# Redesigning a minibinder against ribonuclease HI

Our target is ribonuclease HI from Pseudomonas syringae pv. tomato.

Target sequence: MSDSVELFTDGACKGNPGPGGWGALLVCKGVEKELWGGEANTTNNRMELTGAIRGLEELKRPCEVTLVTDSQYVMKGITEWMVNWKKRGWKTAAKEPVKNADLWQLLDEQVSRHTVKWQWVRGHIGHPGNERADQLANRGVDEVRGIKRA

Starting binder sequence: SLDEMIDFFMRLNAEYNAAFRPSPAERAALRARARRSGGRSRAEQERNQRQNFREMVLSNEEAFLREYRRLQ

Modelled complex:
């Protein structure tokens, strides 16, 4: 039996590279779960990936997941690039290691555990779930920076 | 060059965003976001965006070069 879950994710970074944070909001049958975290020296794209990975990891059994992101980087990776990366052993056509391959491989593992429908939204235009995830990502940034704010 | 490609795709993205016609609710959300993000310099925002595009182009340089040449 599959549960239907919405997962809203976002990443943020103060300086790029610099202190970063990720956020994830899981919604299942009206019940919400908020996740967030931070890293002192990271990039925005790594935080976008981390939000998706951590959100899917929280699901303890296979689910049908609508994963919502405002990241063009994540969307291009999962819709355009990953098929060839996997065929080539996580190398580019130039035979260089894929940038952020560590996180892409973790994401691929998590996606394989579930049935994931990817949905892109334009960020910062009032999409409620995206706004929530953005707030969580910024909470992660603030915690890494030692800022005590709401 | 790589920098020329990055400049080009940043410009395309800016044109795409300029064509976006927000609803009244979306416009209100954009205004609220701008107030919360006040204080971040335009130069800092631009550097962050450029880094994101650089990483994206480097993830599949051949595809971006092919698209770049096609759109010339």
């Amino acid at each position: 039996m599959s549960d239907s879950v919405e997962l809203f994710t976002d990443g943020a970074c103060k300086g790029n590279p610099g202190p970063g944070g990720w956020g994830a909001l899981l919604v299942c049958k009206g019940v919400e779960k908020e996740l967030w975290g931070g890293e002192a020296n990271t990039t925005n794209n790594r935080m976008e990936l981390t939000g998706a990975i951590r959100g899917l990891e929280e699901l303890k059994r296979p689910c049908e997941v609508t994963l919502v992101t405002d990241s063009q980087y994540v969307m291009k990776g999962i819709t355009e690039w990953m098929v060839n990366w996997k065929k080539r052993g996580w190398k580019t056509a130039a035979k260089e290691p894929v940038k952020n391959a560590d996180l892409w491989q973790l994401l691929d593992e998590q996606v394989s555990r579930h049935t994931v429908k990817w949905q892109w939204v334009r960020g910062h235009i009032g999409h409620p779930g995206n706004e929530r995830a953005d707030q969580l990502a910024n909470r992660g940034v603030d915690e890494v920076r030692g800022i005590k704010r709401a | 060059s790589l920098d020329e490609m990055i400049d080009f795709f940043m410009r395309l993205n800016a044109e795409y965003n300029a064509a976006f016609r927000p609803s009244p609710a979306e416009r209100a959300a954009l205004r609220a976001r701008a107030r919360r993000s006040g204080g971040r310099s335009r130069a800092e925002q631009e550097r962050n965006q450029r880094q994101n595009f650089r990483e994206m182009v480097l993830s599949n340089e051949e595809a971006f070069l092919r698209e770049y040449r096609r759109l010339q």

Every structure and outcome we discuss is a computed prediction, and none has been tested at the bench.

## Arginine 33 to leucine, arginine 36 to lysine

We begin with two substitutions in the binder's second helix. Arg33 hydrogen-bonds to the target's His124 and forms a salt bridge with Asp134, while Arg36 pairs with the target's Glu131.

Predicted affinity is lower, so the starting sequence remains our working design. This candidate cannot be placed reliably on the target, but a plausible cause is that leucine offers neither charge nor side-chain hydrogen bonds.

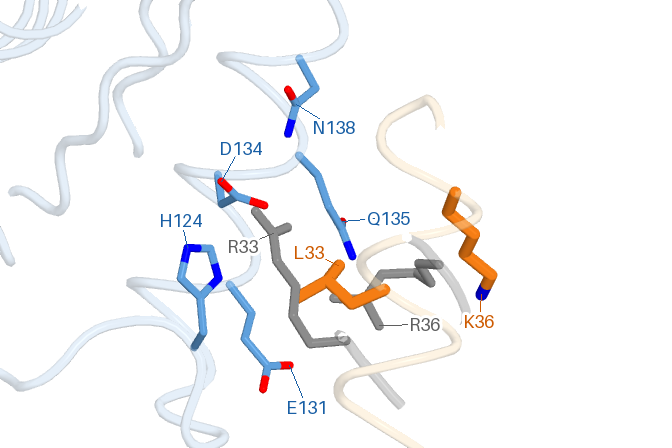
Arginine 33 to leucine and arginine 36 to lysine, with old side chains gray, new ones orange, and target residues, including His124, Glu131 and Asp134, blue. These views use one predicted model apiece and draw its polar contacts as dashes; the description keeps to bonds found in a majority of the models.

## Alanine 29 to leucine, glutamate 55 to leucine, serine 59 to phenylalanine

Here we add hydrophobic bulk. The binder's Ala29 rests on target Ile125, its Glu55 hydrogen-bonds to target Asn45, and its Ser59 lies against target Trp81 and Trp85.

The result is a predicted loss, and we discard the candidate. Its position is uncertain; crowding or a missing hydrogen bond could be responsible.

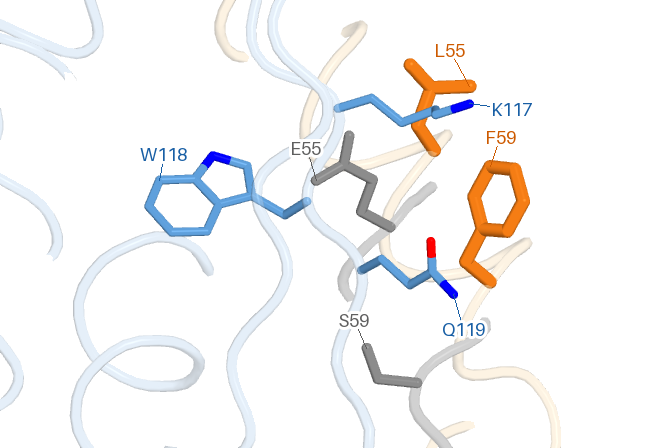
Serine 59 to phenylalanine and glutamate 55 to leucine near target Lys117, Trp118 and Gln119, with the old binder overlaid.

## Arginine 33 to histidine, glutamate 55 to serine

This candidate shortens two charged binder residues: Arg33, which reaches target His124 and Asp134, and Glu55, which reaches target Asn45 and Lys99.

The pair is predicted to weaken binding and is dropped. No dependable complex emerges, though histidine, being shorter and mostly neutral, probably cannot maintain arginine's salt bridge.

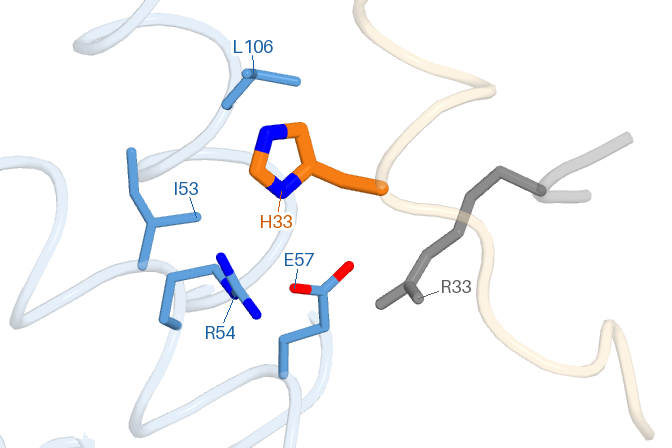
Arginine 33 to histidine near target Ile53, Arg54 and Glu57, with the old binder overlaid.

## Asparagine 48 to serine, glutamate 62 to aspartate

In the binder's third helix, Asn48 touches target Asn16 and makes a backbone hydrogen bond to it. In the fourth, Glu62 leans on target Ala93.

Predicted affinity increases slightly, and both substitutions enter the working design. Ser48 keeps the backbone bond and adds a side-chain hydrogen bond to Asn16, while Asp62 only grazes Ala93. The small hydroxyl may suit that loop amide, although we cannot separate the two changes.

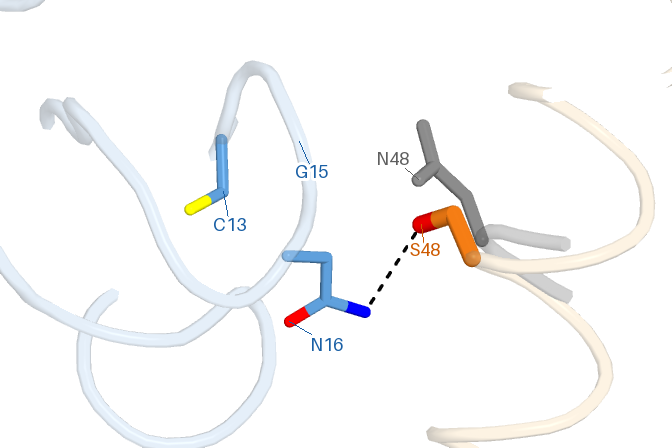
Asparagine 48 to serine beside target Cys13, Gly15 and Asn16.

## Glutamine 51 to glutamate, asparagine 52 to serine, methionine 56 to leucine

Staying in the third helix, Gln51 brushes target Asn16 and Asn52 hydrogen-bonds to it. Met56 nestles against the target's Gln72, Lys76 and Trp81.

We get a large predicted loss and keep nothing. The new contacts are unresolved. Serine may be too short here, or branched leucine may fit less well than flexible methionine.

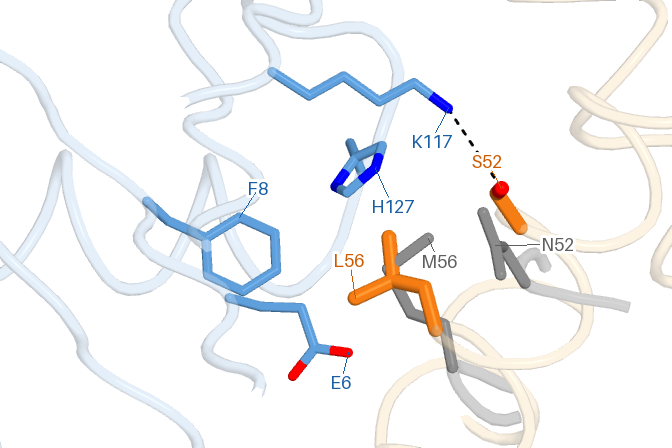
Methionine 56 to leucine and asparagine 52 to serine near target Glu6, Phe8 and Lys117, with the old binder overlaid.

## Phenylalanine 20 to glutamine, arginine 40 to aspartate, serine 59 to isoleucine

In the binder's loops, Phe20 covers target Arg122 and Ile125, and Arg40 just reaches target Lys14. The binder's Ser59 meets target Trp81 and Trp85, with a backbone hydrogen bond to the latter.

Predicted affinity is much lower, and the working design stands. Without a trustworthy structure we can only speculate that isoleucine's branch crowds the tryptophans.

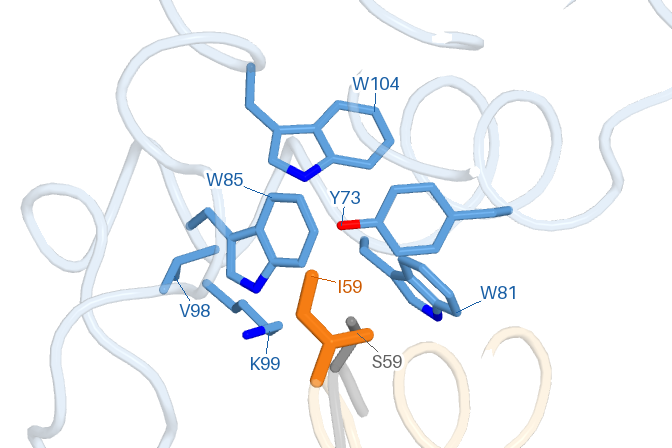
Serine 59 to isoleucine among target Trp81, Trp85, Val98 and Lys99.

## Phenylalanine 20 to aspartate, glutamate 55 to aspartate

Now aspartate replaces both the binder's Phe20, against target Arg122 and Ile125, and its Glu55, hydrogen-bonded to target Asn45.

Predicted affinity decreases sharply, so we move on without them. An acid near Arg122 sounds attractive, yet the candidate finds no convincing placement. Lost ring packing or the shorter reach at position 55 might explain it.

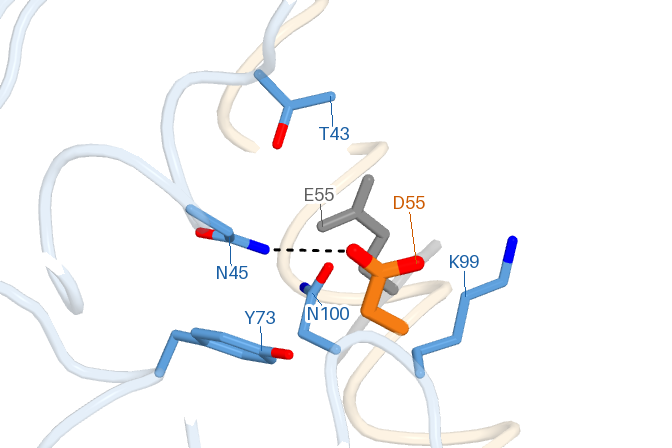
Glutamate 55 to aspartate with target Asn45, Lys99 and Asn100.

## Phenylalanine 20 to arginine, asparagine 52 to aspartate, serine 59 to asparagine

We know these binder sites already: Phe20 sits on target Arg122 and Ile125, Asn52 bonds to target Asn16, and Ser59 meets target Trp81 and Trp85.

The combination gives a large predicted gain and becomes the working design. Asn59 retains the backbone bond to Trp85, extends to target Val98 and Lys99, and hydrogen-bonds to the Lys99 backbone. Asp52 keeps Asn16 and adds bonds to target Asn44 and Asn45. Arg20 lies against Arg122 despite their like charges.

Elsewhere, the binder's Ala29 and Leu30 shift from target Ile125 to His124, and its Arg33 gains a salt bridge to target Asp10. The richer polar network probably helps, but no single substitution can claim the credit.

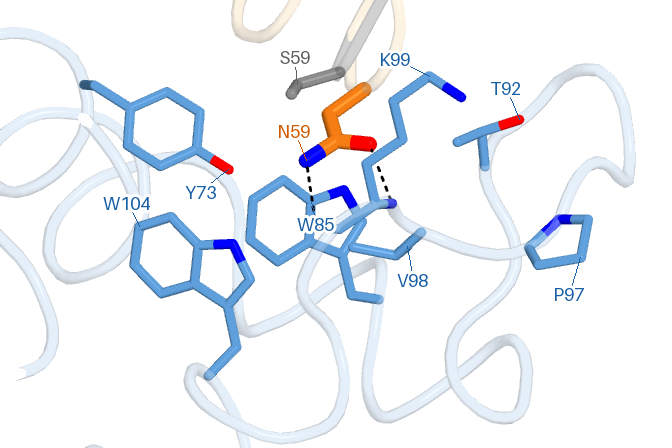
Serine 59 to asparagine with target Trp85, Val98 and Lys99.

## Leucine 30 to arginine, serine 37 to arginine

What about more positive charge in the second helix? Leu30 currently touches target His124, and Ser37 makes a backbone hydrogen bond to target Lys14.

Predicted affinity is slightly higher, and we carry both forward. Arg30 still touches His124, while Arg37 forms salt bridges with target Asp10 and Asp134 and bonds to the backbone of target Gly11. A long, positive side chain seems well matched to this acidic patch.

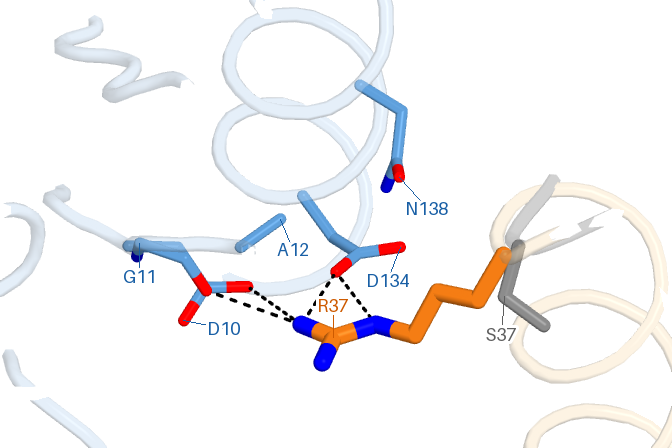
Serine 37 to arginine with target Asp10, Gly11 and Asp134.

## Arginine 33 to tyrosine, arginine 40 to tyrosine, phenylalanine 64 to aspartate

By now the binder's Arg33 pairs with target Asp10, Asp70, Glu131 and Asp134. Its Arg40 skims target Cys13, and its Phe64 rests on target Trp81.

These substitutions are predicted to weaken binding greatly and are set aside. Tyr33 touches target His124 and Asp134 without any salt bridges, and Tyr40 meets target Lys14. Asp64 hydrogen-bonds to Trp81 but sits near the target's negative Glu80. Lost attraction and new repulsion may both contribute.

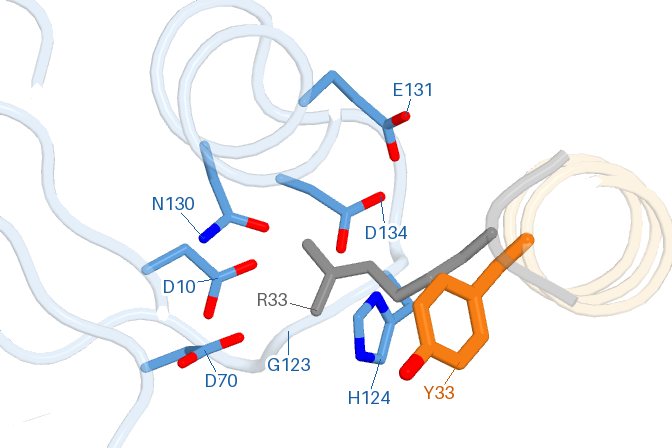
Arginine 33 to tyrosine with target Asp10, Asp70, His124, Glu131 and Asp134.

## Arginine 33 to serine, methionine 56 to valine, asparagine 59 to threonine

This candidate trims the binder's Arg33 at the acidic patch, its Met56 against target Gln72, Tyr73 and Trp81, and its Asn59 against target Trp85, Val98 and Lys99.

The predicted loss is large, and we leave it behind. Where it would sit is unclear, but each shorter side chain could fall short of its former partners.

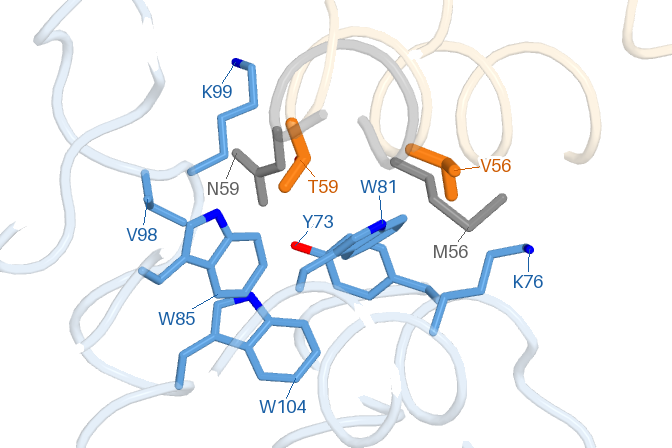
Asparagine 59 to threonine and methionine 56 to valine with target Tyr73, Trp81 and Trp85.

## Glutamine 51 to phenylalanine, asparagine 60 to glycine

The binder's Gln51 lies against target Asn16, and Asn60, just past the third helix, against target Trp81.

Predicted affinity decreases, so neither substitution stays. Phe51 actually spreads across target Asn16, Pro17 and Thr43, but Gly60 hardly reaches Trp81, and the binder's Arg33 loses target His124 and Glu131. Glycine's missing side chain and extra flexibility may outweigh what the ring adds.

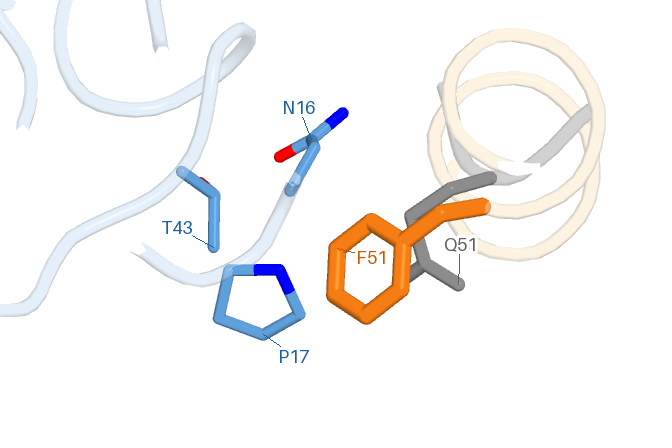
Glutamine 51 to phenylalanine with target Asn16, Pro17 and Thr43.

## Aspartate 62 to methionine, phenylalanine 64 to valine

We turn to the binder's fourth helix, where Asp62 now rests on target Ala93 and Phe64 on target Trp81.

Predicted affinity is far lower, and we retain the working design. The modelled arrangement is too doubtful to read, though valine plausibly cannot replace a broad ring against tryptophan.

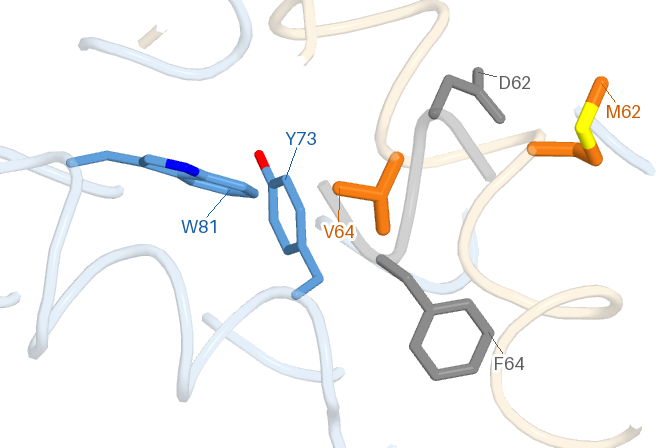
Phenylalanine 64 to valine and aspartate 62 to methionine near target Tyr73 and Trp81, with the old binder overlaid.

## Arginine 37 to isoleucine, methionine 56 to isoleucine

Isoleucine replaces both the binder's Arg37, paired with target Asp10 and Asp134, and its Met56, against target Gln72, Tyr73 and Trp81.

A large predicted loss rules this candidate out. We have no reliable new contacts, but isoleucine cannot form salt bridges, and every branched replacement for Met56 has accompanied a steep predicted decline, always alongside other changes.

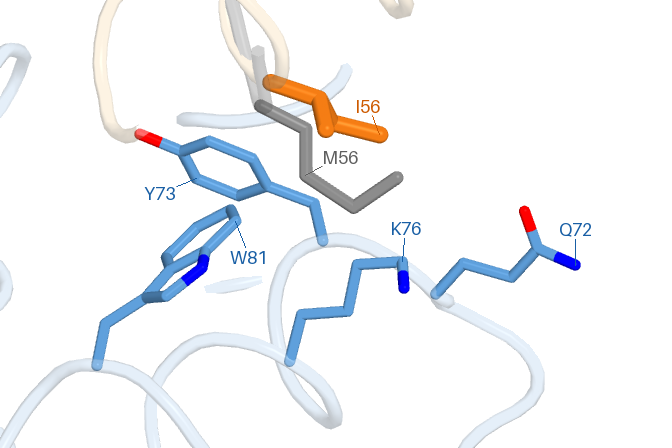
Methionine 56 to isoleucine with target Gln72, Tyr73, Lys76 and Trp81.

## Arginine 20 to phenylalanine, arginine 37 to serine, leucine 58 to glutamate

Two binder positions revert here: Arg20, beside target Arg122, and Arg37, at the acidic patch. The third, Leu58, only brushes target Thr92.

The set is predicted to weaken binding and is not kept. Phe20 and Glu58 make only glancing contact with Arg122 and Thr92, respectively. Ser37 regains its backbone bond to target Lys14 but gives up the salt bridges, which is the likeliest cost.

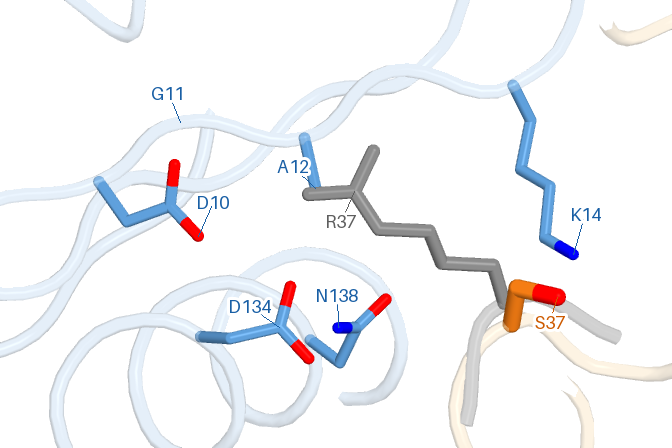
Arginine 37 to serine with target Asp10, Lys14 and Asp134.

## Aspartate 52 to asparagine, leucine 58 to glutamate

This pair moves a negative charge along the third helix. Asp52 bonds to target Asn16, Asn44 and Asn45, while Leu58 grazes target Thr92.

Predicted affinity is about the same, and the working design holds. Asn52 keeps most contacts but loses the hydrogen bond to Asn44, and Glu58 gains a salt bridge to target Lys99. The effects may cancel, or both may be small.

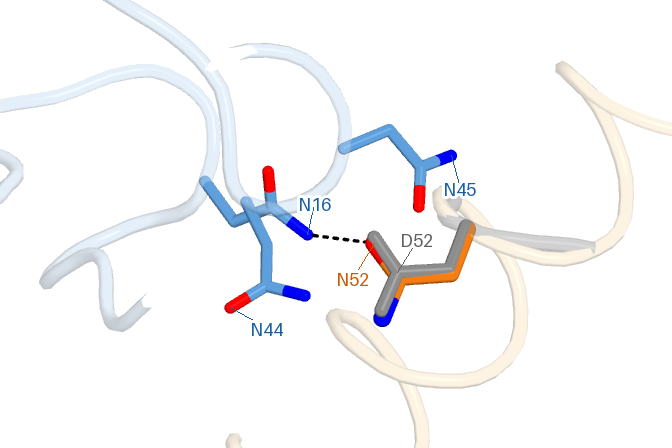
Aspartate 52 to asparagine with target Asn16, Asn44 and Asn45.

## Tyrosine 16 to glutamate, arginine 37 to glutamate

Tyr16, in the binder's first helix, lightly touches target Arg122. The binder's Arg37 pairs with target Asp10 and Asp134.

We see a predicted loss and drop both substitutions. Neither glutamate holds a lasting target contact, and the binder's Arg33 loses Asp10 as well. The acidic patch probably repels the reversed charge at position 37.

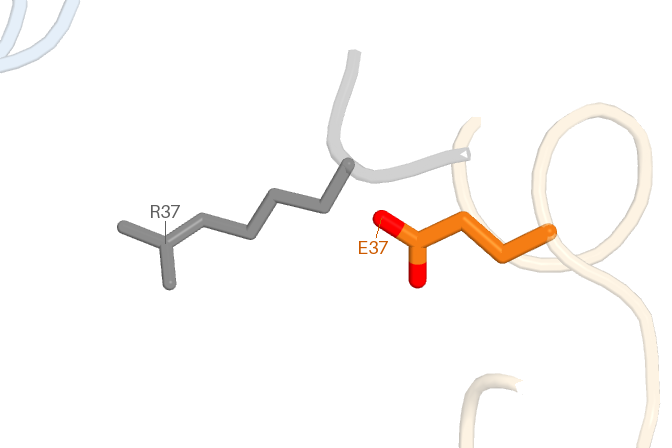
Arginine 37 to glutamate, with the old binder overlaid and no target residue near enough to draw.

## Glutamate 26 to valine, arginine 37 to proline

Both sites lie in the second helix, with Glu26 against target Ile125 and Arg37 reaching target Asp10, Gly11 and Asp134.

Predicted affinity is lower, so the working design is unchanged. Val26 still meets Ile125, but Pro37 has no stable partner, and the binder's Arg20 and Arg30 lose their packing. Proline removes the charge and may also distort the helix.

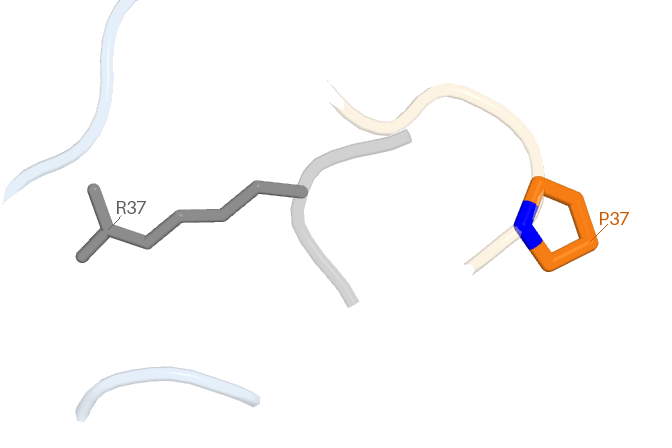
Arginine 37 to proline, with the old binder overlaid and no target residue within drawing range.

## Serine 48 to aspartate, glutamine 51 to tyrosine

Both binder residues face target Asn16, Ser48 through hydrogen bonds and Gln51 through packing.

Predicted affinity is essentially unchanged, and we adopt neither. Asp48 bonds to the Asn16 backbone, and Tyr51 extends onto target Pro17 and Thr43, so the wider contact brings no evident benefit. Phenylalanine made the same contacts earlier, which hints that Gly60 caused that candidate's predicted loss.

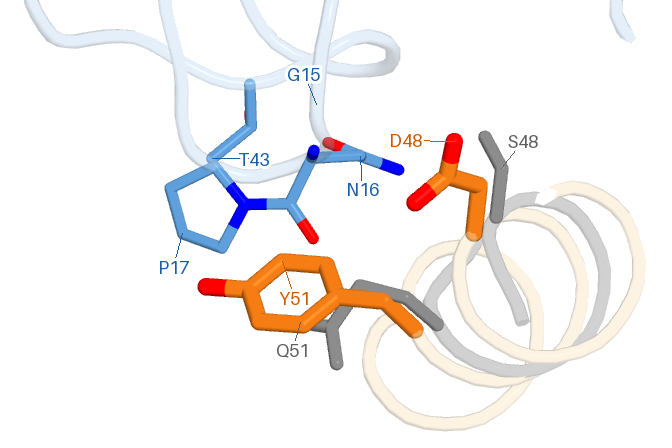
Serine 48 to aspartate and glutamine 51 to tyrosine with target Asn16, Pro17 and Thr43.

## What this target wants from a binder

Our best design is the one completed by leucine 30 to arginine and serine 37 to arginine, and it also carries Arg20, Ser48, Asp52, Asn59 and Asp62. Its predicted affinity is far higher than at the start, with moderate confidence in the modelled interface.

Final binder sequence: SLDEMIDFFMRLNAEYNAARRPSPAERAARRARARRRGGRSRAEQERSQRQDFREMVLNNEDAFLREYRRLQ

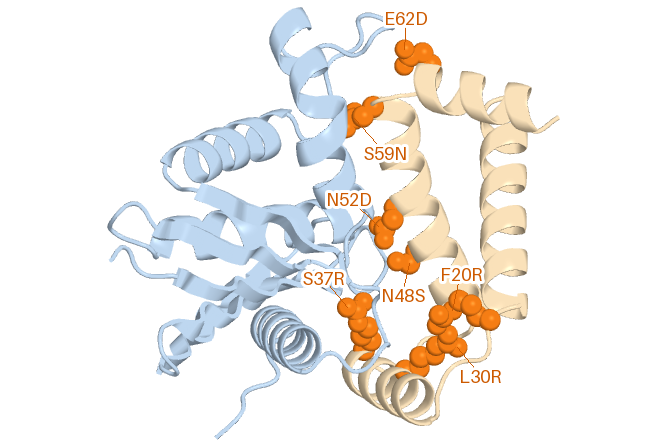
The final complex, with the target pale blue, the binder pale orange, and side chains that differ from the start as orange spheres.

Because substitutions always come in groups, our lessons are inferences. The predictions favor arginines at binder positions 33, 36 and 37, facing the acidic patch of target Asp10, Asp70, Glu131 and Asp134. They favor hydrogen-bonding side chains toward target Asn16, Asn44 and Asn45: serine or aspartate at binder position 48, aspartate or asparagine at 52, and glutamate at 55. Around target Tyr73, Trp81 and Trp85, they favor a binder with flexible Met56, the amides Asn59 and Asn60, and aromatic Phe64.

Binder positions 51 and 58 look more tolerant. What the predictions suggest avoiding is removing or reversing positive charge at 33 and 37, putting branched hydrophobic residues at 56 or bulky hydrophobic ones at 59, and shrinking the side chains that rest on the target's Trp81.